Mutating a minibinder against a Spirurina lipocalin-family protein

The target is a lipocalin/cytosolic fatty-acid-binding domain-containing protein from Spirurina.

Target sequence: MDDFADFDKLLGKWAYESSDNFDNYMKHVGVGLITRKMACAQKPTLIITRDENKIKIVTESTFKTIVLEFELGKEFDETTGDGRKMKSIFFMENGKLIQEQKKINPEDKDSRFERYVDENGTFVIVCTSIFLST

Starting minibinder sequence: NKHERFLKKMAKYMKAILKILRKILSDKKFKKTAKIMEKVLESLEKDDDDDELGKETFKELYNILIDSLKQRGLLNEKVKKEMEKVLKKYQ

Here is the predicted structure of the unmutated complex.
């Protein structure tokens, strides 16, 4: 069991390159119109670090900095960039960092994120809304 | 119609506030944020597909502006006074 061997491939500073379908994803999970438009205009920087079991993911953009601090396999409380309250857990699966984000408020929607570095050395984040998948 | 006139009035108000704050505040990150907010407003004014434009959308924009100012320690008496002047012009 070597979760950190695969996880440590994600460490570093990652510059924005492009996004696809990000506005539609945010609309489906209920992000407000202004917040979606501002988010789509951003080119954030991602900084991922680890100190023993403690992992930190920092997303820096012009109007907001978001910090996630967690340990693999341990659920924690997250407030999303647009203000939704969620229960989140991160774990490694098939070489990818998986985040399951479960709603606390019944009106919100669950989400799942996959983070990995592809064959070209690009950091990829895949966002999905779970309400349609199960 | 009344809703269309209200939306145009609120957009002018928000652009005026952003313009004044960009002029009086030197914070580099705030200026970039304000420029993005202005571009978003301009985009929404031209988009036929603005079925979500309304009072709630302008509340969202105003809250983002206030939060940005608070987080940077920029919401002082001078800023509040200038925002109030603009509000009175667009009542």
């Amino acid at each position: 069991m070597d979760d950190f061997a695969d996880f440590d491939k994600l460490l570093g500073k990652w510059a924005y390159e492009s996004s696809d379908n990000f506005d539609n994803y945010m609309k489906h999970v209920g992000v407000g119109l202004i917040t979606r438009k501002m988010a789509c205009a951003q080119k954030p920087t991602l900084i991922i670090t680890r100190d023993e079991n403690k992992i930190k993911i920092v997303t820096e953009s012009t109007f907001k900095t978001i910090v996630l601090e967690f340990e693999l396999g341990k659920e924690f409380d997250e407030t999303t960039g647009d203000g939704r309250k969620m229960k989140s857990i991160f774990f490694m699966e098939n070489g990818k960092l998986i985040q399951e984000q479960k709603k606390i408020n019944p009106e919100d929607k669950d989400s799942r994120f996959e983070r990995y570095v592809d064959e070209n050395g690009t950091f990829v984040i895949v966002c999905t809304s779970i309400f349609l998948s199960t | 119609n009344k809703h269309e006139r209200f939306l145009k009035k609120m957009a002018k108000y928000m652009k005026a506030i952003l313009k004044i704050l960009r002029k009086i505040l030197s914070d580099k990150k705030f200026k970039k944020t304000a420029k993005i907010m202005e571009k978003v407003l301009e985009s929404l004014e031209k988009d036929d597909d603005d079925d979500e434009l309304g009072k709630e959308t302008f509340k969202e924009l105003y809250n983002i502006l206030i939060d940005s100012l608070k987080q940077r320690g920029l919401l002082n008496e001078k800023v509040k006074k200038e925002m109030e002047k603009v509000l009175k012009k667009y009542q």

All structures and binding outcomes here are computational predictions, and none comes from an assay.

The first variant carries E52K and R72T. In their presence, predicted binding appears diminished. In the parent, loop residue E52 only grazes the target's L33, while R72 in helix 3 hydrogen-bonds to the backbone of target T62. Threonine may be too short to keep that bond, but the variant has no reliable modelled pose to confirm this.

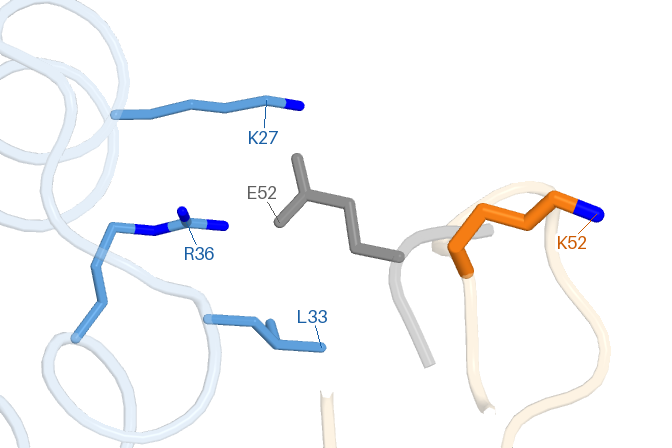
E52K near target K27, L33 and R36, with the old side chain gray, the new one orange and target residues blue. Dashes in these pictures mark polar contacts in a single prediction; the text counts only contacts that most of the models share.

For E52Y with T57L, the predicted binding call is a loss. The parent's T57, in helix 3, rests against target I34. Leucine might seem a natural partner for isoleucine, yet the complex becomes uncertain, and either mutation could be responsible.

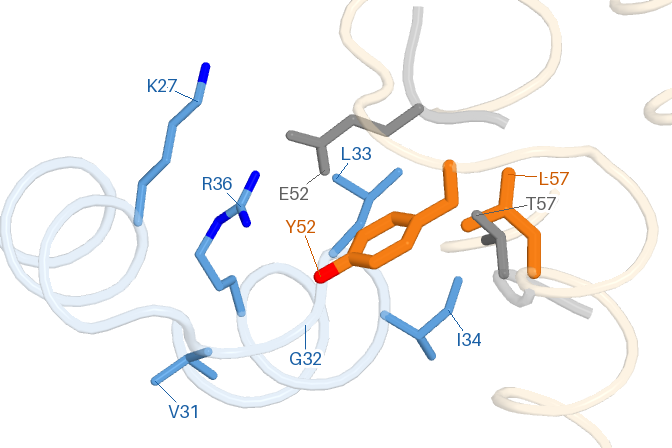
E52Y and T57L, overlaid on the parent's pose, with target K27, V31, G32, L33, I34 and R36.

With K32R, L44Y and E52L, the complex is predicted to form less readily. In helix 2 of the parent, K32 lies against target T62 and L44 against target L33. Tyrosine adds bulk and a hydroxyl to a hydrophobic contact, though without a dependable pose its effect cannot be separated from the others.

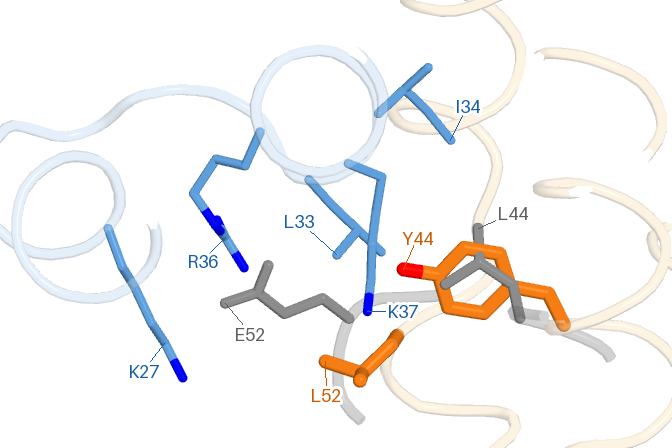
L44Y and E52L beside target K27, L33, I34, R36 and K37.

The binder bearing E60W, I64M and R72W is predicted to engage the target less tightly than the parent. All three sit in helix 3. E60 hydrogen-bonds to the backbone of target L33, I34 and T35 and to the T35 side chain, while I64 contacts target I34 and M38. The tryptophans replace both E60 and the hydrogen-bonding R72, and no clear binding mode emerges.

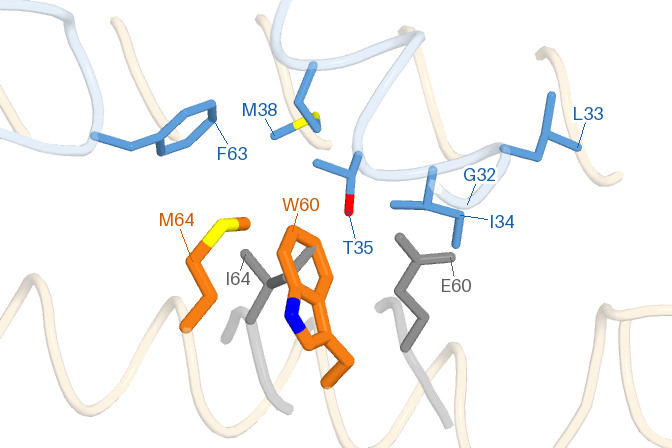
E60W and I64M with target G32, L33, I34, T35, M38 and F63.

Next comes E60L alone. Put simply, it makes the binder stick less tightly in the prediction, with no trustworthy pose. Backbone NH groups at the start of a helix, as around target L33 to T35, often lack partners, and a carboxylate can cap them. Leucine cannot, which probably explains the loss.

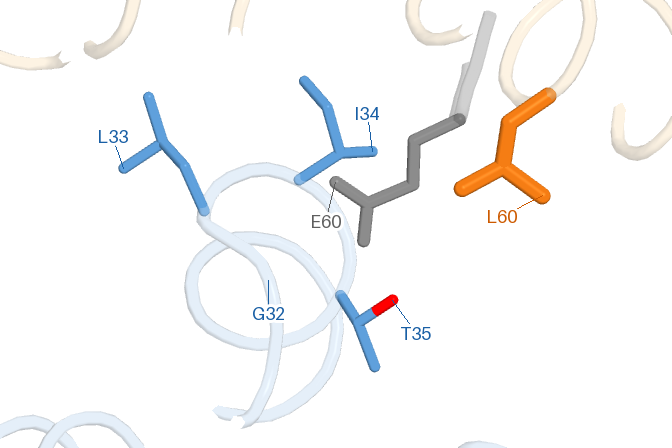
E60L facing target G32, L33, I34 and T35.

The variant combining L44M and R72A is expected to lose affinity. Methionine is a more flexible replacement for the leucine touching target L33, and alanine cannot make the arginine's bond to target T62. The placement is uncertain, and either change could matter.

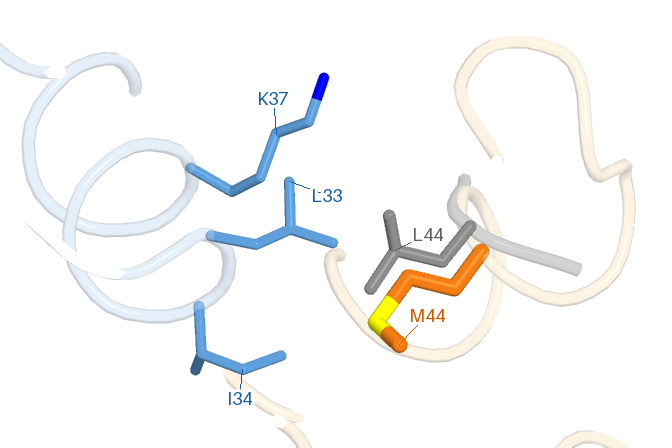
L44M near target L33, I34 and K37.

In the presence of L44W and E52Q, modelled binding appears weaker. Tryptophan may be too large for the leucine's place beside target L33. However, no convincing pose shows this, and the loop also loses a negative charge.

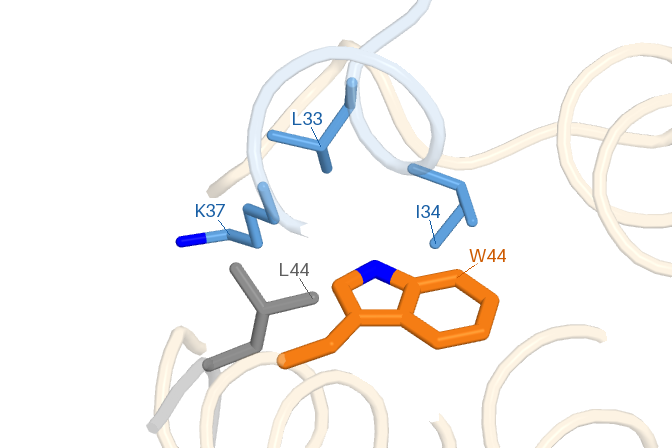
L44W alongside target L33, I34 and K37.

The computed call for L44K alone is a loss, again without a settled complex. Lysine puts a positive charge by the hydrophobic target L33 and near target K37. Together with the other replacements here, this suggests that leucine's shape and nonpolar character both suit the site.

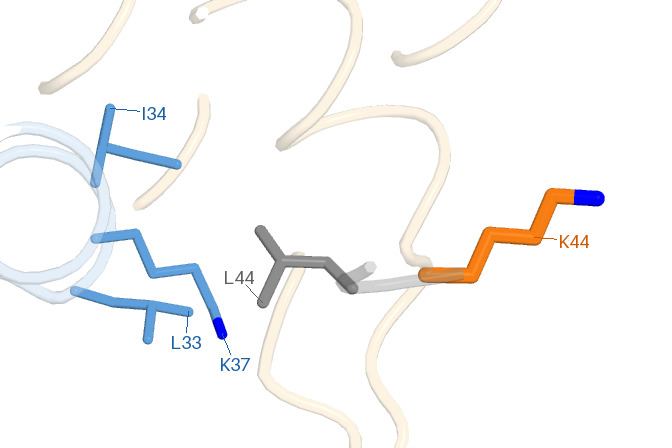
L44K with target L33, I34 and K37.

Upon I64L, the complex is predicted to form more readily, and this variant becomes the parent. Isoleucine touches target I34 and M38, whereas leucine touches I34 and F63. Elsewhere, binder I36 loses contact with target T62, and binder V40 with target M38. The benefit may therefore lie in the quality of fit: leucine branches farther from the backbone, reaches the aromatic ring and generally favors helices.

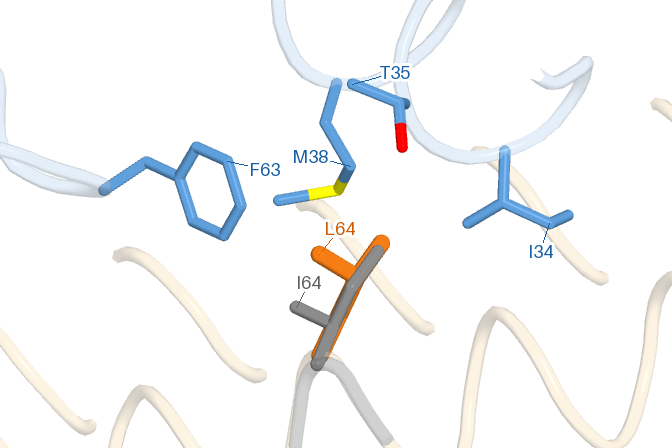
I64L among target I34, T35, M38 and F63.

The binder bearing D51E, E52P and Q71D is predicted to engage the target more tightly than its parent, and all three are kept. In the loop, D51 has no lasting contact, but the longer E51 touches target K27 and L33 and forms salt bridges with K27 and R36, despite approaching the like-charged D23. P52 gives up a marginal contact with target L33, and D71 in helix 3 gives up faint ones with target F63, K64 and T65. The salt bridges may help, as may a loop stiffened by proline, but neither is tested alone.

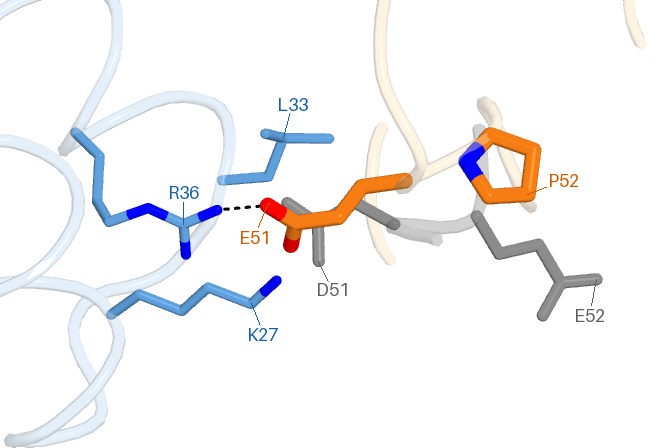
D51E and E52P near target K27, L33 and R36.

The next variant combines K29R, E60Q and L64V. Put simply, it is predicted to stick far less tightly, and its pose is unresolved. The parent's K29, in helix 2, only brushes target T62. The likelier causes are glutamine removing the charge that caps the target helix and valine falling short of target F63.

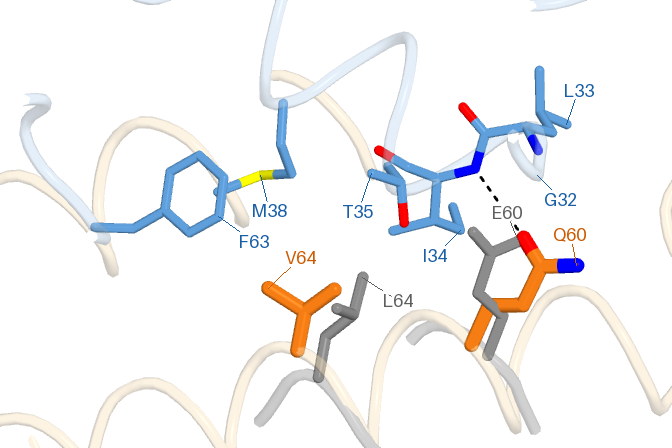
E60Q and L64V with target G32, L33, I34, T35, M38 and F63.

The variant with D49G and T57D is expected to gain affinity, and it becomes the parent. Loop position 49 makes no stable contact before or after. D57 keeps threonine's contact with target I34 and adds L33, while binder V40 regains target M38. These contacts do not readily explain an aspartate beside hydrophobic residues. Its charge may suit the start of the target helix, or glycine may relax the loop.

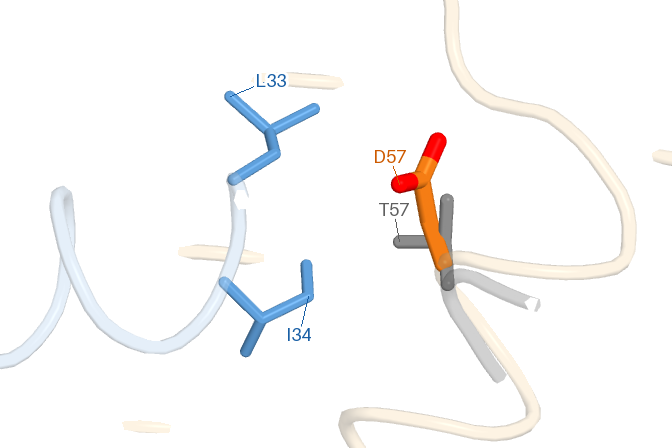
T57D beside target L33 and I34.

In the presence of K32Y and D57L, predicted binding appears greatly diminished. Y32 touches target T62 just as lysine does. L57 retains target L33 but loses I34, and binder V40 loses target M38. Both variants with leucine at 57 fare poorly, hinting that a small polar residue fits better, although each includes another mutation.

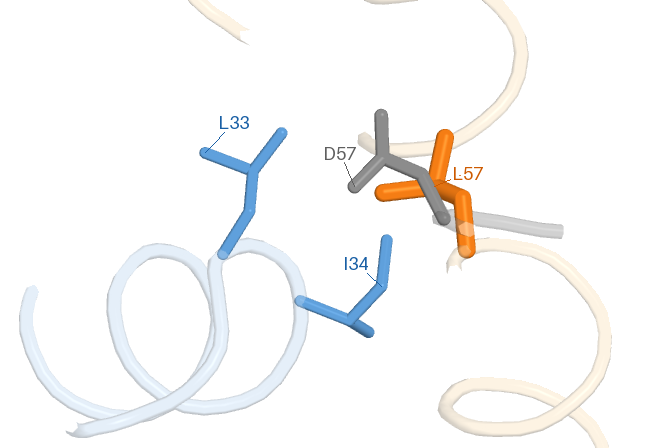
D57L next to target L33 and I34.

For I36V, L53H and E60N, the predicted call is a large loss, with no credible binding mode. Valine shortens a helix 2 side chain that meets target M38, and histidine replaces a loop leucine skimming target L33 and I34. Asparagine is shorter than glutamate and neutral, so it probably cannot sustain the hydrogen bonds at position 60.

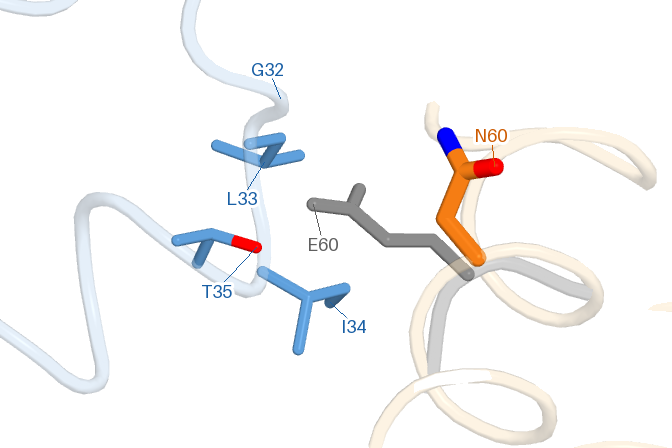
E60N, overlaid on the parent's pose, with target G32, L33, I34 and T35.

With L53Y, E60Q and L64A, the modelled complex forms far less readily. Q60 keeps a hydrogen bond to target T35 but loses all those to the backbone. A64 loses the contacts that this parent's leucine makes with target I34, T35 and F63. Y53 settles against target L33, and binder M37, L44 and L61 pick up hydrophobic contacts, but these apparently cannot compensate.

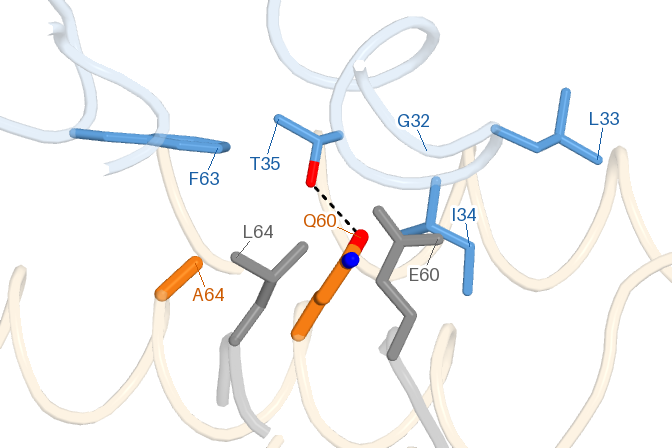
E60Q and L64A with target G32, L33, I34, T35 and F63.

The binder bearing K29L and E51K is predicted to engage the target more tightly than its parent, and both mutations are retained. L29 still only grazes target T62. K51 has no persistent contact, so the salt bridges disappear along with the unfavorable approach to target D23. Helix 2 seems to shift: binder I36 gains target Q42, T62 and F63, while binder K32 and M37 lose contacts and binder T33 loses its bond to the T62 backbone. The gain may reflect this repacking, and the E51 salt bridges appear dispensable.

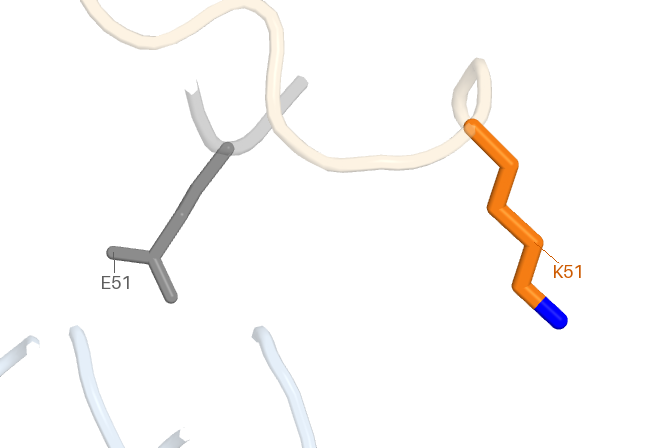
E51K, with the parent overlaid on the variant's pose and no target residue close enough to draw.

This last variant is the best overall, with a confidently modelled interface and far better predicted binding than the start. Relative to the starting binder, it carries K29L, D49G, D51K, E52P, T57D, I64L and Q71D.

Final sequence: NKHERFLKKMAKYMKAILKILRKILSDKLFKKTAKIMEKVLESLEKDDGDKPLGKEDFKELYNLLIDSLKDRGLLNEKVKKEMEKVLKKYQ

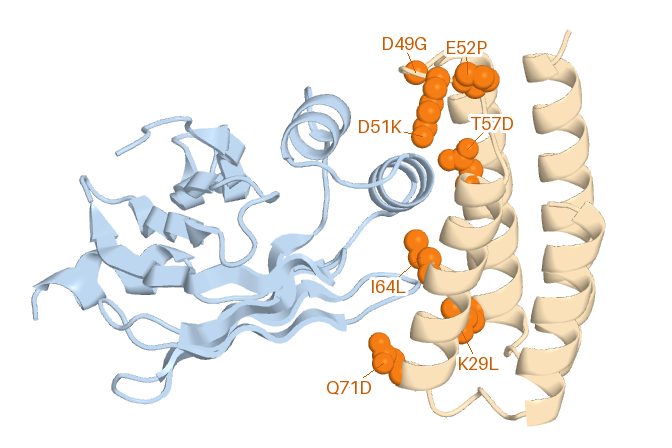
The final complex, with the target pale blue, the binder pale orange and side chains that differ from the start as orange spheres.

The predictions favor a binder that covers target L33, I34, M38 and F63 with medium-sized aliphatic side chains. Binder I36, V40, L44, L61, L64 and L65 provide this surface, with single mutations supporting leucine over lysine at 44 and over isoleucine at 64. They also favor glutamate at binder position 60, hydrogen-bonded to the start of the target helix at I34 and T35, since every variant replacing it fares worse.

Around this core, binder S68 and R72 bond to the backbone of target F63 and T62, and binder S43 bonds to target K37. Binder D47 and D50 form salt bridges with target K37 and K27. Aspartate at 57 and arginine at 72 look worth keeping, although their support comes from combined mutations. The predictions argue against removing the carboxylate at 60 or putting a charge at 44 and, less directly, against aromatic residues at 44, leucine at 57 and smaller side chains at 64.